# Nanobody variants against CsbD

The target is general stress protein CsbD from Myroides.

Target sequence: MNNNQRLEVVKISNWDESSKKLKEQFSQLTDVDLKYEVGRENDLLNRLEKKMNKKRSEVIDLINKYEKQSKV

Starting nanobody, numbered sequentially: EVQLVESGGGLVQAGESLRLSCAASGSLSYILSIGWYRQPPGKQREGVAAIPSFIGITYAESVKGRFAISKANAKNTVYLQMNSLRPEDTAVYYCKVGDNDGDYWGQGTQVTVSS

Modelled complex:
Amino acid sequence: MNNNQRLEVVKISNWDESSKKLKEQFSQLTDVDLKYEVGRENDLLNRLEKKMNKKRSEVIDLINKYEKQSKV
Amino acid sequence: EVQLVESGGGLVQAGESLRLSCAASGSLSYILSIGWYRQPPGKQREGVAAIPSFIGITYAESVKGRFAISKANAKNTVYLQMNSLRPEDTAVYYCKVGDNDGDYWGQGTQVTVSS
């Protein structure tokens, strides 16, 4: 599977679904807060930390949780 | 200290392909993302493709379906496969690793696509 120096399997983001779940759970989040742009990952996390009043590690844990859930 | 070395750039004709490589040296603990940016002549640097640590692969709209990012963690290397190249893809391409303390950039590799 991942032997013999194969490339790592990295899935394309399901951010549309994950951000929707975040918005449903945290009603203060807007579409602008959840806008993701390639290379602006730090800006996205900064906005979420502020709006959710959470530390970055907590925000990342929530995002990871919803990324897993969006694949039933 | 982290150093990033890009390779694979060059001069190609429109419609051709190139594969960029970015080899990282040093410790890469605390990675927010690793990916590729480009700076076209006379324009601002823009994101092309990234593998964030907290979501899956992301692409700029202009390269979706033509470019593919991948990585080999055992080699500390990230690749950008660029297919169906167009003159507007002409730029200096930079590898970047971002973490909470800041960004690490490569020196850049020139990609020139002639019509």

All structures and binding outcomes here come from computation, and none has been measured.

## I55M/T58G

Problem: Does the I55M/T58G variant have less predicted affinity than the starting nanobody?

Solution: No, it is predicted to have far more, and becomes the running best. In CDR2, M55 keeps isoleucine's contacts with target W15, Y36 and E67, losing S13. G58 gives up threonine's hydrogen bond to Y36. Elsewhere, binder S70 gains target L7, while binder F54 loses target L44. Flexible methionine may fit the aromatics better, or glycine may relieve crowding.

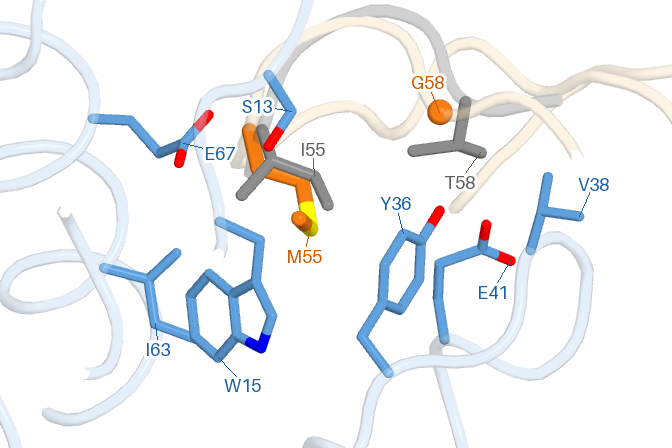
I55M/T58G near target W15, Y36 and E67, with old side chains gray, new ones orange and target residues blue. The close-ups each come from a single predicted structure, whose polar contacts are dashed; the text counts only contacts that most of the models share.

## I57T/N100V

Problem: True or false: I57T/N100V would outperform the running best in binding.

Solution: False, it is predicted to underperform badly, with no reliable pose. I57 lies against target V10 and I12 and forms backbone hydrogen bonds with K11 and S13, like a paired strand. Smaller, polar threonine may support that pairing poorly. N100, in CDR3, only grazes target R56.

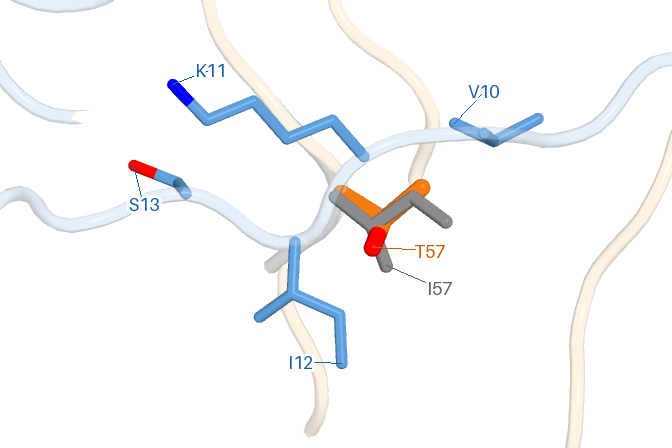
I57T beside target V10, K11, I12 and S13.

## L32S/G56S

Problem: Is L32S/G56S likely to harm binding?

Solution: Yes, the predicted harm is large, and the placement becomes uncertain. In CDR1, L32 touches target N42 and L45, and serine offers less nonpolar surface. G56 hydrogen-bonds through its backbone to target E67, possibly in a conformation that favors glycine.

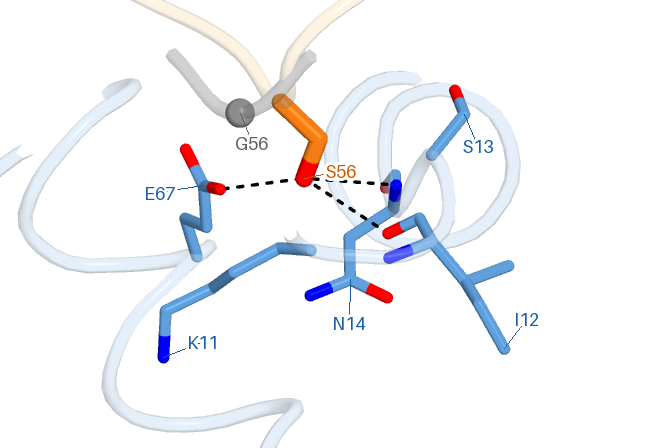
G56S near target S13, N14 and E67.

## I57Y/Y59W

Problem: Should I prioritize I57Y/Y59W when choosing binders to make?

Solution: No, predicted binding falls sharply, without a dependable pose. Both original CDR2 residues rest on target I12, so larger rings may crowd the neighboring backbone pairing.

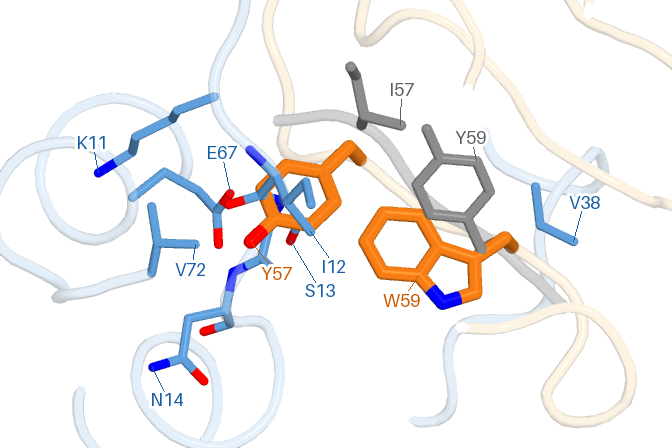
I57Y/Y59W overlaid on the earlier pose, near target K11, I12 and S13.

## Y30N/M55I/G58T/D101R

Problem: Claim: Y30N/M55I/G58T/D101R binds better than the running best. Agree or disagree?

Solution: Disagree; it is predicted to bind far worse and has no clear placement. Y30 only brushes target I60, and D101 has no steady contact. The likelier cause is undoing M55 and G58, which returns two beta-branched side chains to the area around target Y36.

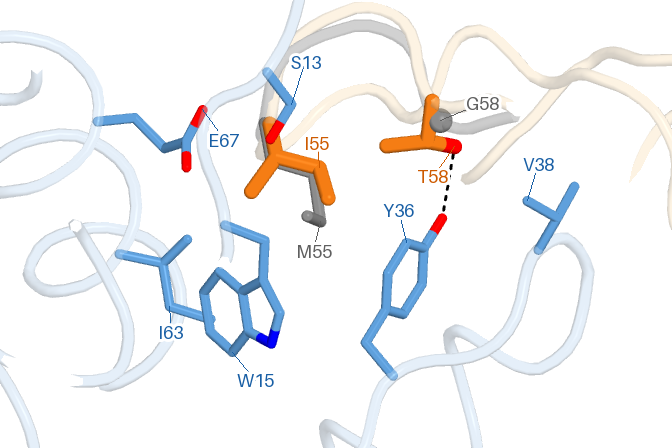
M55I/G58T near target W15, Y36 and V38.

## L32Q/F54N

Problem: Does L32Q/F54N retain less affinity than the running best?

Solution: Yes, much less is predicted, and the pose is unresolved. F54, in CDR2, covers target E41, L45, I60 and I63, a mostly hydrophobic helical patch. L32 also reaches L45. Two polar amides probably cover this surface poorly.

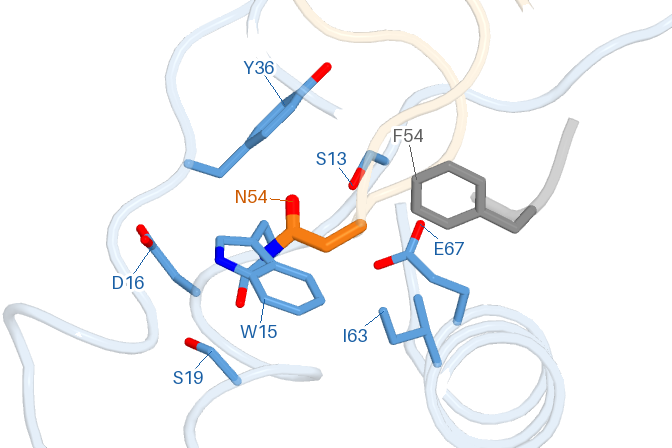
F54N superimposed on the earlier pose, with target W15, Y36 and I63.

## A50L/I57Y

Problem: True or false: A50L/I57Y would outperform the running best.

Solution: False, predicted binding is far weaker, with no trustworthy pose. A50, in CDR2, sits just within reach of target V38, G39 and E41, where leucine may not fit. Tyrosine again replaces I57's compact contact with target V10 and I12, so either swap could be responsible.

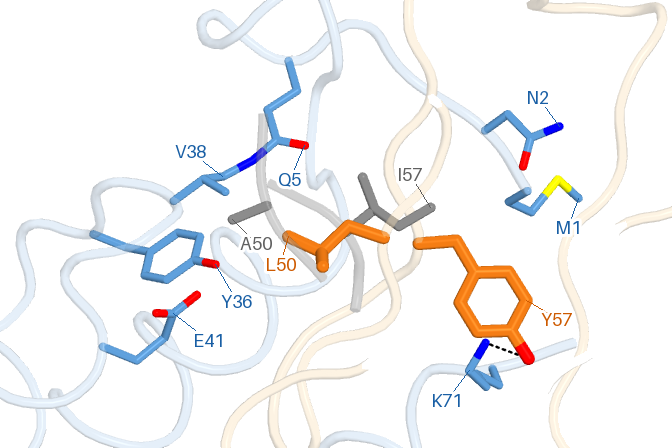
A50L/I57Y with target Y36, V38 and E41.

## F54K/K96Y

Problem: Is F54K/K96Y likely to harm binding?

Solution: Yes, severe harm is predicted, and no convincing pose emerges. Lysine at 54 would bring a charge to target L45, I60 and I63, a cost that nearby E41 may not repay. In CDR3, tyrosine removes the amine with which K96 can hydrogen-bond to target G39's backbone.

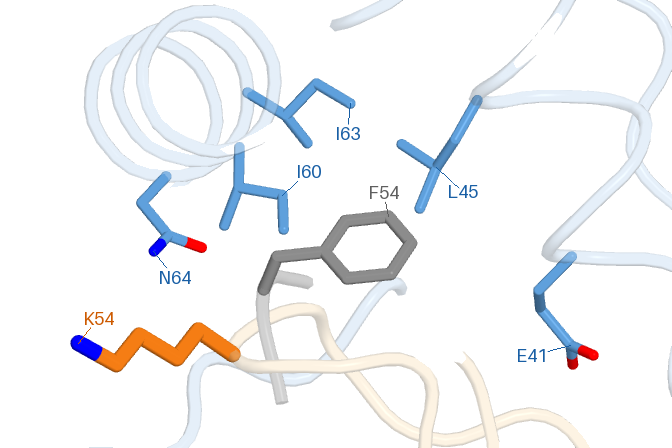
F54K near target E41, L45, I60 and I63.

## A50Y/M55R

Problem: Should I prioritize A50Y/M55R?

Solution: No, predicted binding drops steeply, leaving the pose in doubt. Arginine could in principle pair with target E67, but may fit against W15 and Y36 less well than methionine. Tyrosine at 50 adds considerable bulk near target V38 and G39.

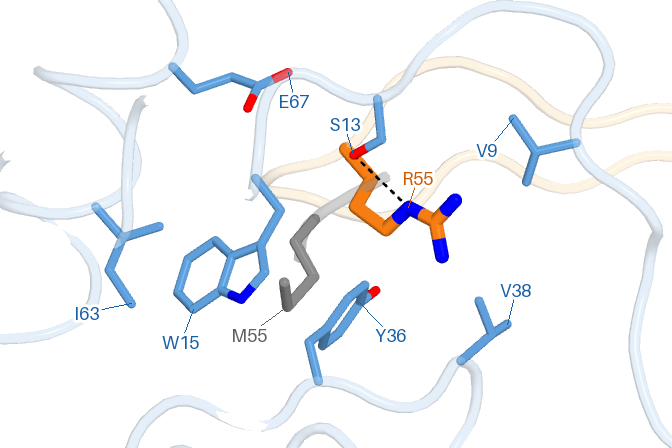
M55R near target W15, Y36 and E67.

## M55L/G56N/Y59I/K96H

Problem: Claim: M55L/G56N/Y59I/K96H binds better than the running best. Agree or disagree?

Solution: Disagree; modelled binding is much worse, with no settled pose. The swaps alter contacts with target W15 and Y36 (M55), E67 (G56), I12 (Y59) and G39 (K96). Branching at 55 or losing glycine at 56 may distort CDR2, but the effects cannot be separated.

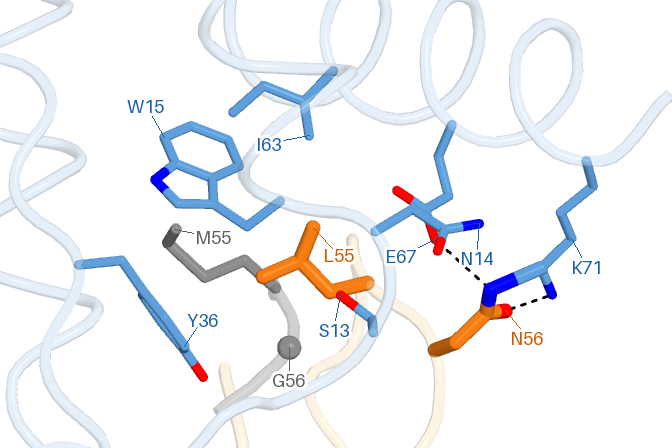
M55L/G56N near target W15, Y36 and E67.

## S33K/I57L

Problem: Does S33K/I57L retain less affinity than the running best?

Solution: Yes, it is predicted to retain far less and lacks a credible pose. S33, in CDR1, hydrogen-bonds to target E41, and lysine may be too long despite its complementary charge. Leucine keeps position 57 hydrophobic but changes its shape against target V10 and I12.

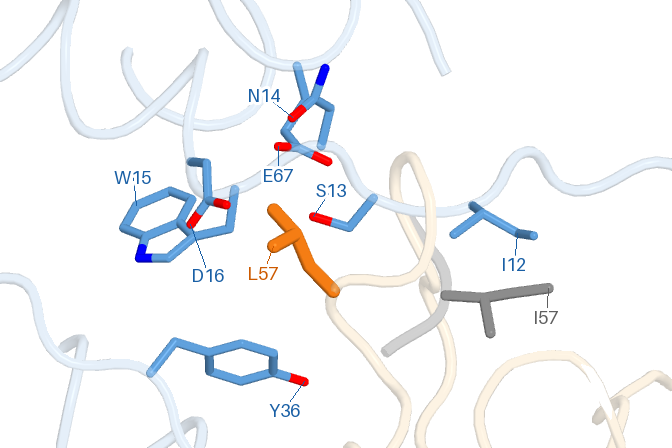
I57L laid over the earlier pose, near target I12, S13 and W15.

## S33Y/P52T

Problem: True or false: S33Y/P52T would outperform the running best.

Solution: False, it is predicted to fall far short, and its placement is unclear. Both original residues meet target E41, S33 by a hydrogen bond and P52 by packing. Tyrosine may crowd that glutamate, while losing proline may loosen CDR2.

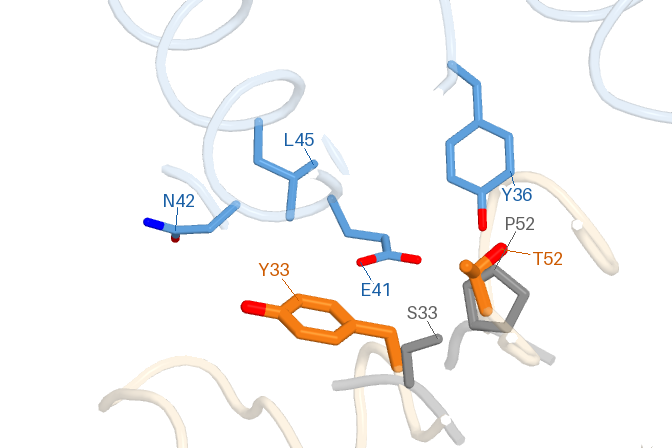
S33Y/P52T near target E41, N42 and L45.

## L32V/K96T/D99T/D101R

Problem: Is L32V/K96T/D99T/D101R likely to harm binding?

Solution: No, it is predicted to help, and becomes the running best. V32 keeps target N42 and trades L45 for E41, against which binder S33 now also packs. In CDR3, T99 gains a backbone hydrogen bond to N42, and framework A74 picks up target N3. T96 loses the bond to target G39, so that bond appears dispensable. Position 101 still has no steady contact. A closer fit around E41 and N42 may explain the gain, though no swap is isolated.

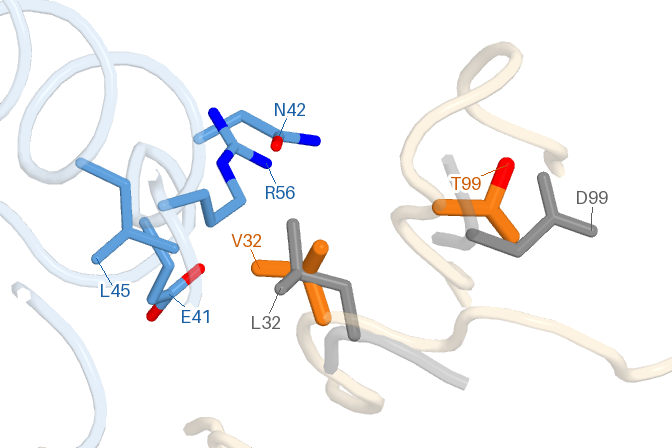
L32V/D99T near target E41, N42 and L45.

## F54K/Y59N

Problem: Should I prioritize F54K/Y59N?

Solution: No, predicted binding falls a long way, with no reliable placement. The variant removes aromatic rings from both the target's L45, I60 and I63 patch and its I12. This second loss with F54K suggests that the patch prefers a hydrophobic partner.

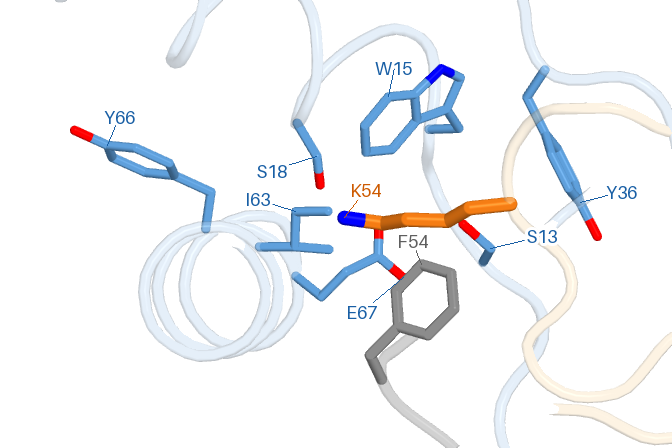
F54K overlaid on the earlier pose, with target W15, Y36 and I63.

## Y30N/G98A

Problem: Claim: Y30N/G98A binds better than the running best. Agree or disagree?

Solution: Agree, it is predicted to bind better and becomes the running best. Position 30, in CDR1, has no steady contact before or after, and A98, like glycine, only skims target N42. Binder A74 loses target N3. The contacts do not explain the gain, though alanine might stiffen CDR3.

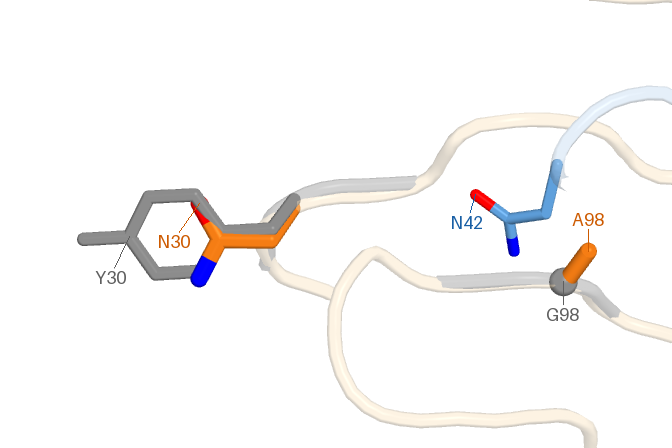
Y30N/G98A with target N42.

## A50D/P52Y

Problem: Does A50D/P52Y retain less affinity than the running best?

Solution: Yes, far less is predicted, without a well-defined pose. A50 lightly touches target Y36, V38, G39 and E41, and P52 rests on E41. Aspartate may repel that glutamate, and tyrosine may crowd it.

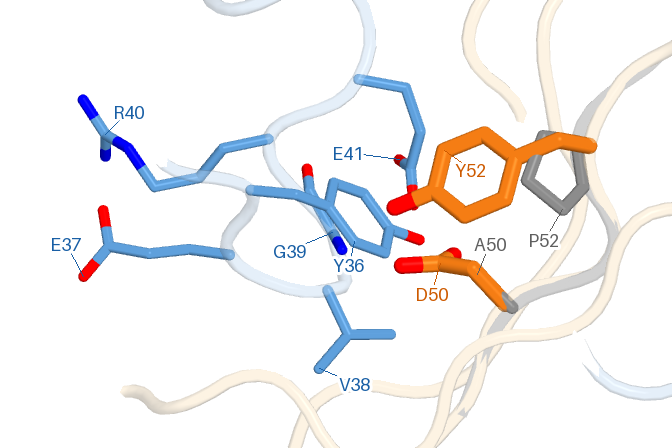
A50D/P52Y superimposed on the earlier pose, near target Y36, V38, G39 and E41.

## What the target wants

The best design overall carries Y30N/L32V/I55M/T58G/K96T/G98A/D99T/D101R. It is predicted to bind far better than the start, with a confidently modelled interface.

Final sequence: EVQLVESGGGLVQAGESLRLSCAASGSLSNIVSIGWYRQPPGKQREGVAAIPSFMGIGYAESVKGRFAISKANAKNTVYLQMNSLRPEDTAVYYCTVATNRGDYWGQGTQVTVSS

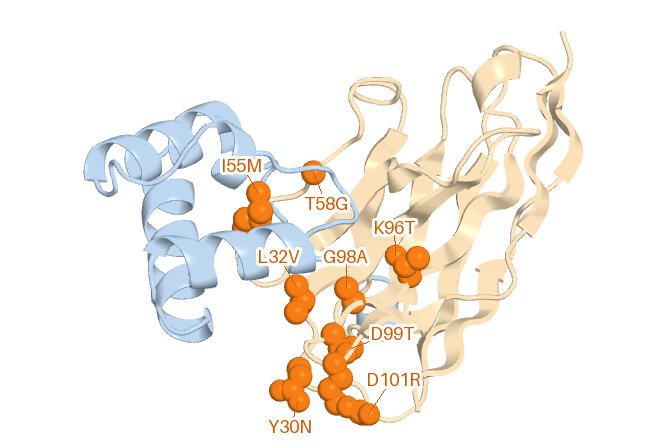
The final complex, with the target pale blue, the binder pale orange and changed side chains as orange spheres.

Every variant combines swaps, so preferences at single positions are inferences. The predictions favor a largely hydrophobic CDR2: F54 on target L45, I60 and I63, flexible M55 on W15 and Y36, and I57 and Y59 on I12, with I57's backbone paired to K11 and S13. They favor glycine at binder positions 56 and 58.

Around target E41 and N42, they favor compact binder residues: V32, S33, A50, P52 and T99. The final model also has binder Y37 bonded to target G39, binder N100 bonded to target R56, and framework S70, K71, N73 and Y79 along target L7 and E8.

The predictions argue against polar or charged residues at binder position 54, branching or charge at 55, replacing I57, and added bulk at 33, 50 or 52.